# A nanobody against a Bacillus family 2 glycosyltransferase

Target sequence: MEAKVSVIVPVYNSEKFISKCLESIIRQTYKNIEILIINDGSSDESETIINVYQKIDHRITYYYQNNSGPSKARNRGILNATGEYVIFLDSDDTVHENYVMYLLNEMISSNSDLVCCGYKDISRYGMLNCSDFNFESSYFCKFLHEDGL

Starting nanobody: EVQLVESGGGLVQAGDSLRLSCTASGRSISTSRVAWFRQAPGKEREFVSVINGRFGVTDYADSVRGRFSISADSAKNTVYLQMNSLKPEDTAVYYCAVKVPRGTGDVYSPDAGYHWGQGTQVTVSS

The two are predicted to dock like this:
């Protein structure tokens, strides 16, 4: 059985970047994903652009909130997530087509609660499987930094 | 096939506490999104609190934040709403709801594909 992965993308005034971000997620070789876009009160064309991509890929679900900061946006994404794993991506990042597959394989093979994939800094992007995750006060999760993945 | 039974409602005075329970059958709440909503007479059903059982993340309506606490006991397949410092404006029928797995609606919306309990009345006198 192929595990579902929830990709959570907080968005704030990202009209210049969001298209490439979403395109990189849509092209993932790992197909069993849901894409949760949390628009944190953008005033630019971010919403219009996201609506276009919703028509292209049915895995994209859109949520709007008044600007409350990235921690609250991530919490809303997690509250709505249905996957066994979650990944956070910033709206100004793009990821390799095998990104989800690599993180999931590392998570399973290492039996970890958290896997990170760094490119310049070793602790940037990760996948979470954390039942103790608590976002109530200012969002936070338990991280296990992986030496050597 | 999912059944939800709320209990713990009643008549109390302002400042009192109550604990509501929602026991589920036919589905595990420990991996479900479970919410409490309430409906005062003549008003629409409004969000109170939610827990994502898989990730343990919770949230609250601003009107109850700091006074109400949601929790789950997976062994009893039960979700609780602890209601402290009750006010007359908390008077309502309180509904437990479990969000369907394939729905894409927002957990804060009562229209978002919930299975509903029968409700339990909470009345707070001044």
């Amino acid at each position: 059985m192929e595990a579902k992965v929830s990709v959570i993308v907080p968005v704030y005034n990202s009209e210049k970047f969001i298209s490439k971000c979403l395109e990189s997620i849509i092209r993932q070789t790992y197909k069993n994903i849901e894409i949760l876009i949390i628009n944190d009160g953008s005033s630019d064309e971010s919403e219009t652009i996201i609506n276009v991509y919703q028509k292209i890929d049915h895995r994209i679900t859109y949520y709007y909130q008044n600007n409350s900061g990235p921690s609250k946006a991530r919490n809303r994404g997690i509250l709505n997530a249905t996957g066994e794993y979650v990944i956070f991506l910033d709206s100004d990042d793009t990821v390799h087509e095998n990104y989800v597959m690599y993180l999931l394989n590392e998570m399973i093979s290492s039996n970890s609660d958290l896997v990170c994939c760094g490119y310049k800094d070793i602790s940037r992007y990760g996948m979470l499987n954390c039942s103790d995750f608590n976002f109530e006060s200012s969002y936070f999760c338990k991280f296990l930094h992986e030496d050597g993945l | 096939e999912v059944q939800l039974v709320e209990s713990g409602g009643g008549l109390v005075q302002a400042g009192d506490s109550l604990r509501l329970s929602c026991t589920a059958s036919g589905r595990s709440i420990s991996t479900s999104r479970v919410a409490w909503f309430r409906q005062a007479p003549g008003k629409e059903r409004e969000f109170v609190s939610v827990i994502n059982g898989r990730f343990g993340v919770t949230d609250y309506a601003d009107s109850v934040r700091g006074r109400f606490s949601i929790s789950a006991d997976s062994a009893k397949n039960t979700v609780y709403l602890q209601m402290n410092s009750l006010k007359p404006e908390d008077t309502a029928v309180y509904y437990c709801a479990v969000k369907v797995p394939r729905g894409t609606g927002d957990v804060y919306s009562p229209d978002a594909g919930y299975h509903w309990g029968q409700g339990t009345q909470v009345t707070v006198s001044s």

The site on this glycosyltransferase centers on a helix carrying target R76, I78, L79 and N80, the following loop from A81 to E84, and the strand residues Y63 and V86. The nanobody's CDR2 covers I78, L79 and the loop, while CDR3 reaches Y63, R76, L79 and N80. In CDR1, R33 hydrogen-bonds to the backbone of target N80.

Nothing here has been made or assayed: the structures and the effects on binding are all computed. Numbering is sequential along each chain, not an antibody scheme. Every replacement is in the nanobody, and each candidate is built on and compared with the running best.

## CDR3 and the R76 side of the site

The first candidate is G105→D, at a glycine that only grazes target Y63 and N80. It is predicted to be neutral, so the starting design stays. The aspartate grazes the same residues and apparently finds no useful partner.

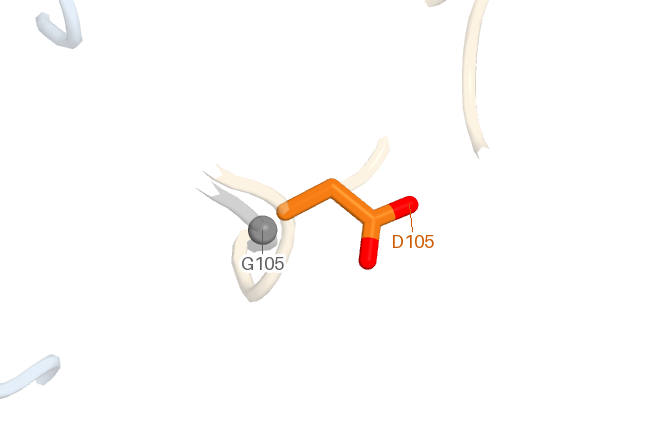
G105→D, with no target residue near enough to draw; close-ups show the old side chain in gray, the new in orange and target residues in blue. In every panel, a dashed line is a polar contact in that particular model; some don't hold up in repeat predictions, and the text doesn't count them.

Next door, D106→N replaces an aspartate that rests against target Y63, forms a salt bridge with R76 and hydrogen-bonds to N80. The predicted effect is strongly negative, and no reliable pose emerges. Asparagine keeps the size but removes the charge, which suggests that the salt bridge matters.

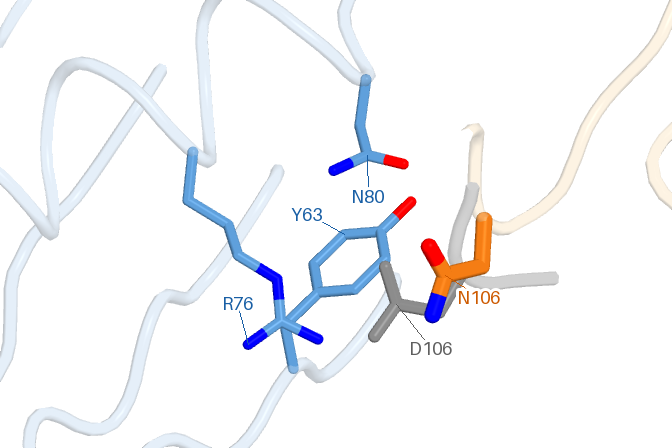
D106→N with target Y63, R76 and N80.

D111→G removes a CDR3 side chain that makes no lasting contact with the target. This is predicted to improve binding and joins the running best. The glycine makes no lasting contact either, so the contacts do not explain the gain.

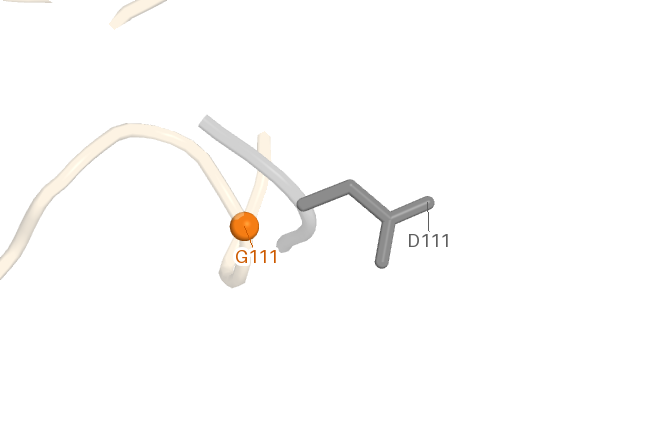
D111→G, with no target residue in drawing range.

## The E84 loop and the R76 patch

In CDR2, R54→F replaces an arginine lying against target E84. The candidate is computed to be highly unfavorable and has no dependable pose. A flexible, positive side chain plausibly suits this acidic neighbor better than a rigid hydrophobic ring, although the arginine's modelled contact is packing rather than a salt bridge.

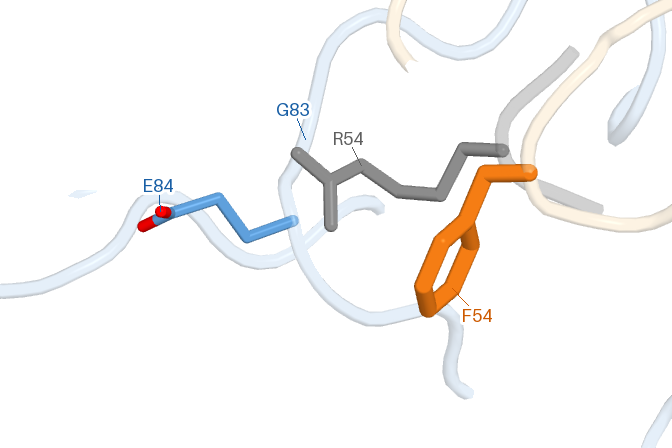
R54→F laid onto the earlier design's pose, with target G83 and E84.

D106→E lengthens the CDR3 side chain that meets target Y63, R76 and N80. It is predicted to impair binding severely, and the nanobody cannot be placed with confidence. Since the charge is preserved, the position probably also needs aspartate's shorter reach.

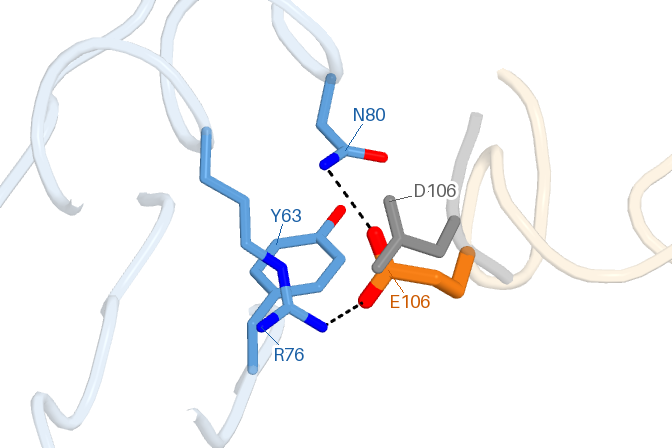
D106→E beside target Y63, R76 and N80.

R54→Y puts a ring bearing a hydroxyl in place of the arginine against target E84. The replacement is predicted to be strongly deleterious, again without a reliable pose. The hydroxyl does not rescue the ring, so lost charge, lost flexibility or awkward bulk could explain both aromatic results.

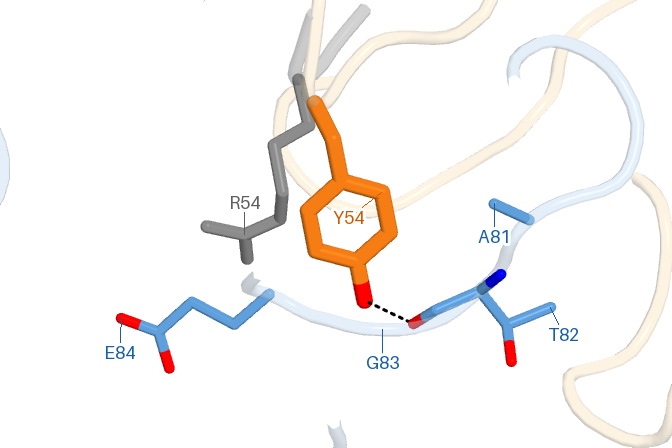
R54→Y with target A81, T82, G83 and E84.

F55→Y adds a hydroxyl to the neighboring CDR2 ring, which in the running best packs against target I78, Y85 and V86. The predicted effect is positive, and the tyrosine is carried forward. The pose shifts: the ring keeps I78 and V86, exchanges Y85 for A81, and hydrogen-bonds to the target backbone at G83. Nanobody N52 also gains a hydrogen bond to the backbone of target L79. Tyrosine likely suits this spot because it preserves hydrophobic packing while satisfying a polar group in the loop.

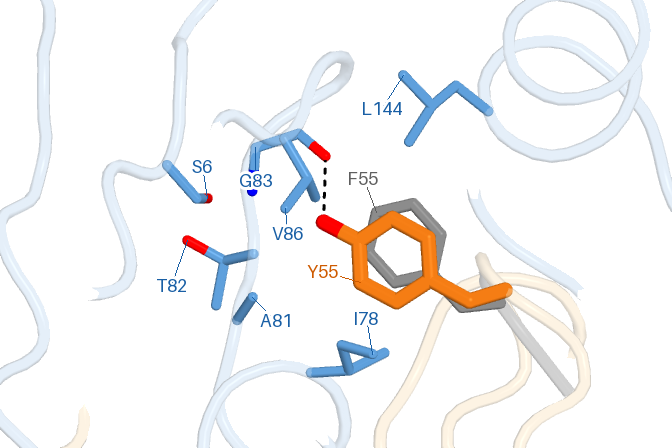
F55→Y among target S6, I78, A81, T82, G83, V86 and L144.

## The margins of CDR3 and CDR2

G113→D adds an acidic side chain at a CDR3 position with no persistent target contact. It is predicted to be beneficial and is kept. The aspartate also stays clear of the target, leaving the cause unresolved.

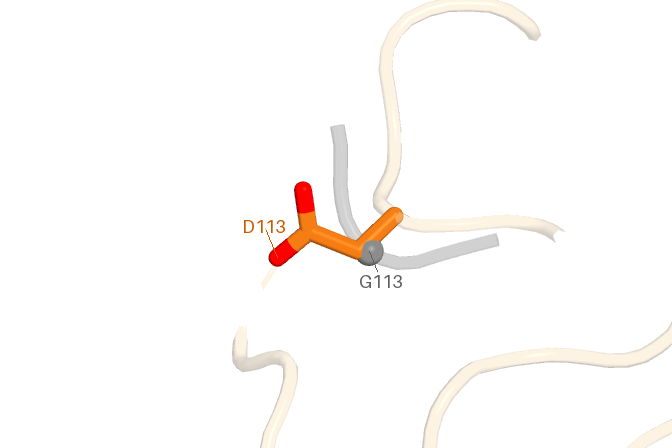
G113→D, with no target residue close enough to show.

G53→V replaces a CDR2 glycine that has no stable target contact of its own. Computed to be favorable, this candidate becomes the running best. The valine does not engage the target, but adjacent R54 now packs against target G83. A branched residue restricts the backbone more than glycine does, and may help position the loop.

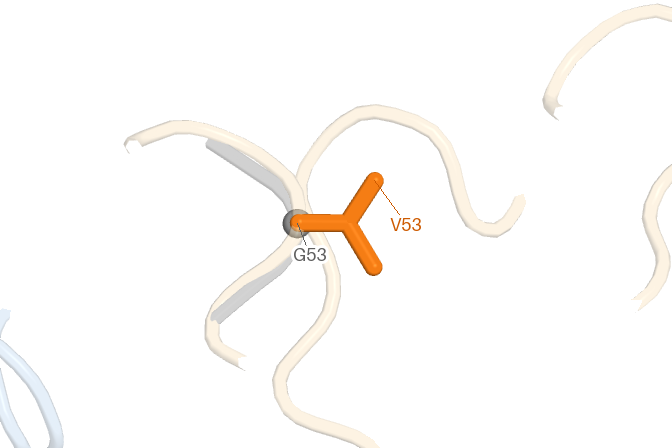
G53→V, with the old binder laid onto the new pose and no target residue near enough to draw.

## The face of the R76–N80 helix

D106→N returns on the updated running best, where the aspartate still engages target Y63, R76 and N80. It is predicted to impair binding greatly. This time there is a pose to inspect: asparagine retains Y63 but loses the salt bridge and the N80 hydrogen bond. Nanobody D59 pairs with target R76 and packs on L79, and nanobody Y108 hydrogen-bonds to R76. These substitutes appear unable to make up for a short acidic side chain at 106.

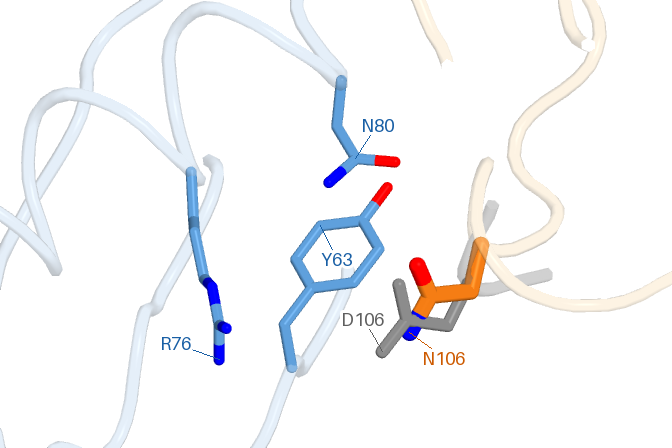
D106→N on the updated design, with target Y63, R76 and N80.

V50→M lengthens a CDR2 side chain that sits against target L79. The predicted effect is large and negative. Methionine still touches L79, and nanobody Y55 and D59 gain packing on target C130 and L79, respectively. However, nanobody R33 loses its packing on target N80, as do N52 on L79 and R54 on G83. The longer side chain probably disturbs the close fit of its neighbors.

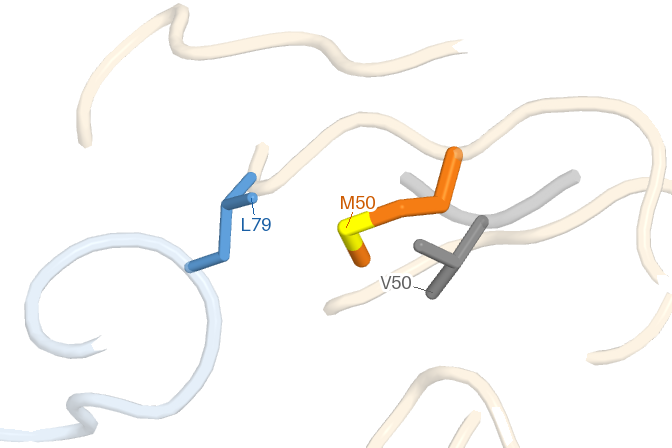
V50→M against target L79.

N52→S shortens the CDR2 residue that packs on target L79 and hydrogen-bonds to the backbone of I78, L79 and A81. The candidate is computed to be very unfavorable. In a shifted pose, serine merely brushes L79 and makes none of those bonds. Nanobody Y55 picks up target F140, but R33 loses packing on target N80, R54 leaves G83, and T104 loses a backbone hydrogen bond to Y63. Serine seems too short to bridge the backbone groups at the helix end.

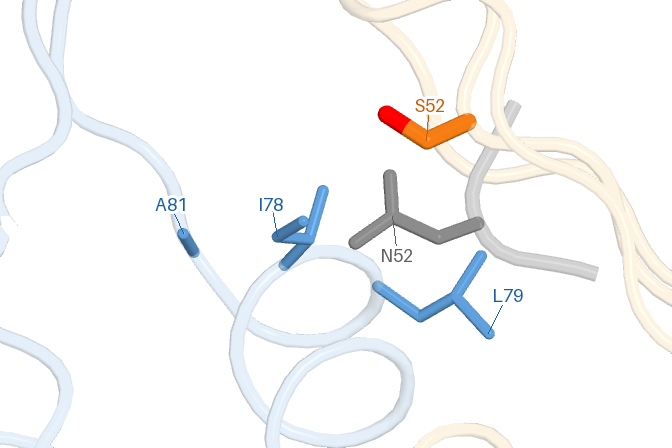
N52→S with target I78, L79 and A81.

N52→R puts a long, charged side chain at the same junction with target I78, L79 and A81. This is predicted to be highly deleterious. Arginine bonds to the I78 and A81 backbone and packs on I78 and L79, but the L79 hydrogen bond goes and the pose moves. Nanobody V57 gains target N75, while R33, R54 and Y55 lose packing on target N80, G83 and A81, respectively. Together with serine, this suggests that the position needs hydrogen bonding at just asparagine's length.

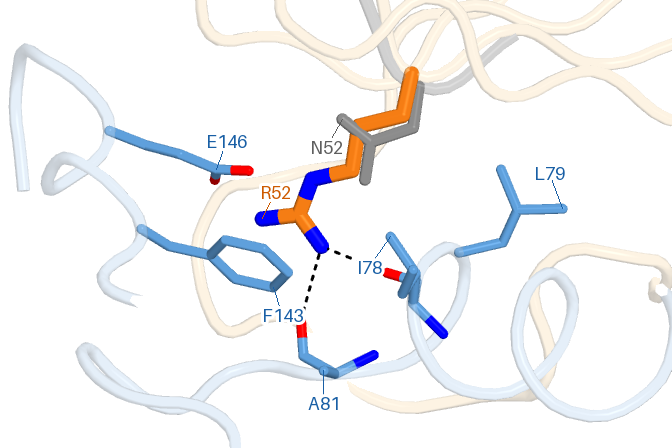
N52→R, with the old binder laid onto the new pose and target I78, L79, A81, F143 and E146 drawn.

## The rim beside L79 and T82

D59→N removes the charge from a CDR2 residue that now only skims target L79. A steep loss of binding is predicted. The pose shifts, asparagine and nanobody Y108 both pack on L79, and nanobody T104 loses its backbone hydrogen bond to target Y63. The acid may help orient the nanobody, but its faint contact does not account for so large an effect.

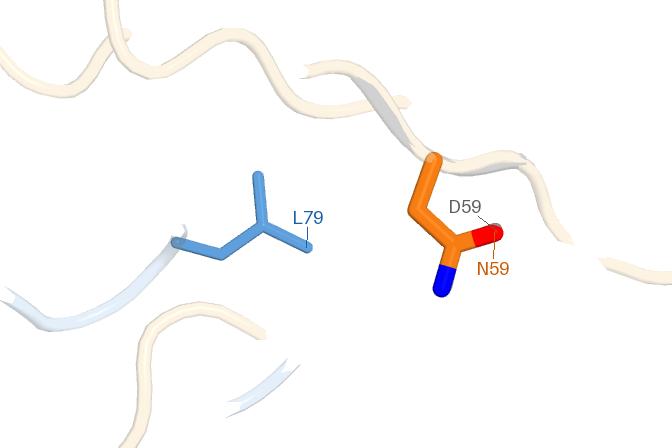
D59→N beside target L79, with the old binder laid onto the new pose.

In CDR3, P101→Q replaces a proline in glancing contact with target T82. It is predicted to impair binding and is not kept. Glutamine makes no lasting target contact, nanobody R33 loses packing on target N80, and the backbone bond from nanobody T104 to target Y63 disappears. Proline's rigidity may hold CDR3 in a useful shape.

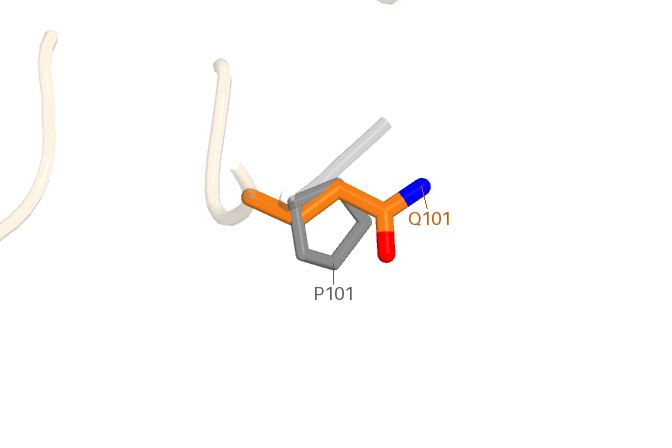
P101→Q, with no target residue in drawing range.

D59→V places a hydrophobic side chain where the aspartate skims target L79. The predicted effect is sharply negative, with no trustworthy pose. Both replacements here remove the negative charge, which may matter more than closer packing on the leucine.

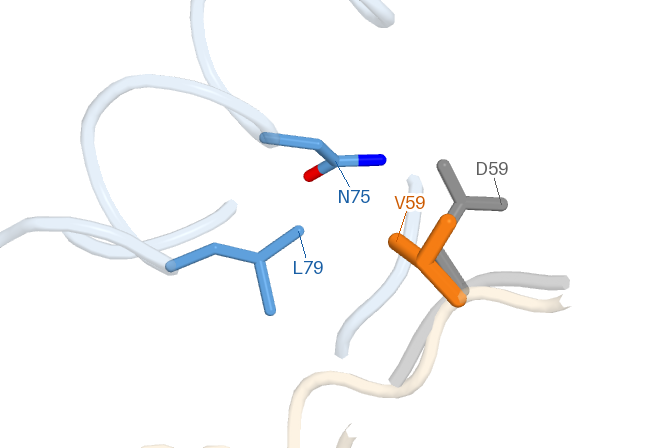
D59→V with target N75 and L79.

## The assembled interface

The overall best carries G53→V, F55→Y, D111→G and G113→D. It is predicted to bind much better than the starting nanobody, with a confidently modelled interface.

Final nanobody: EVQLVESGGGLVQAGDSLRLSCTASGRSISTSRVAWFRQAPGKEREFVSVINVRYGVTDYADSVRGRFSISADSAKNTVYLQMNSLKPEDTAVYYCAVKVPRGTGDVYSPGADYHWGQGTQVTVSS

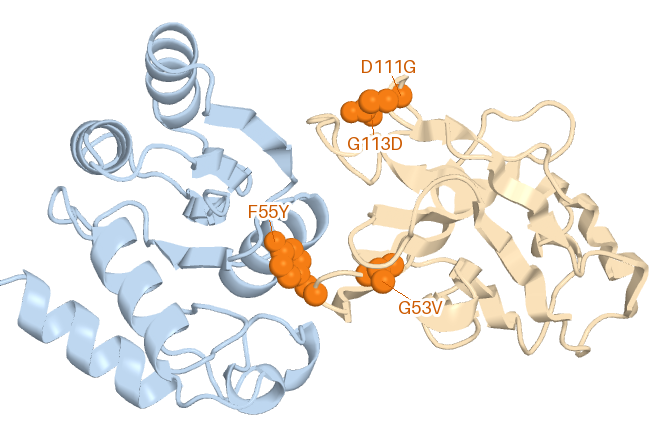
The whole final complex, with the target in pale blue, the nanobody in pale orange and side chains that differ from the start as orange spheres.

The predictions favor a short acid at nanobody position 106, facing target R76 and N80, and asparagine at 52, bonding to the target backbone at the helix end. They favor tyrosine at 55, packed on target I78, A81 and V86 and bonded to G83, and a compact valine at 50 against L79. Nanobody R33, V57, T104, V107 and Y108 complete the modelled interface but were never varied.

Around these contacts, the predictions favor keeping nanobody R54, D59 and P101, and adopting V53, G111 and D113, whose benefits appear indirect. They argue against aromatic rings at 54, a longer side chain at 50, resizing 52 or 106, and removing the charge at 59 or 106. New contacts are a poor trade in these models when they come at the expense of the close fit along target I78 to G83.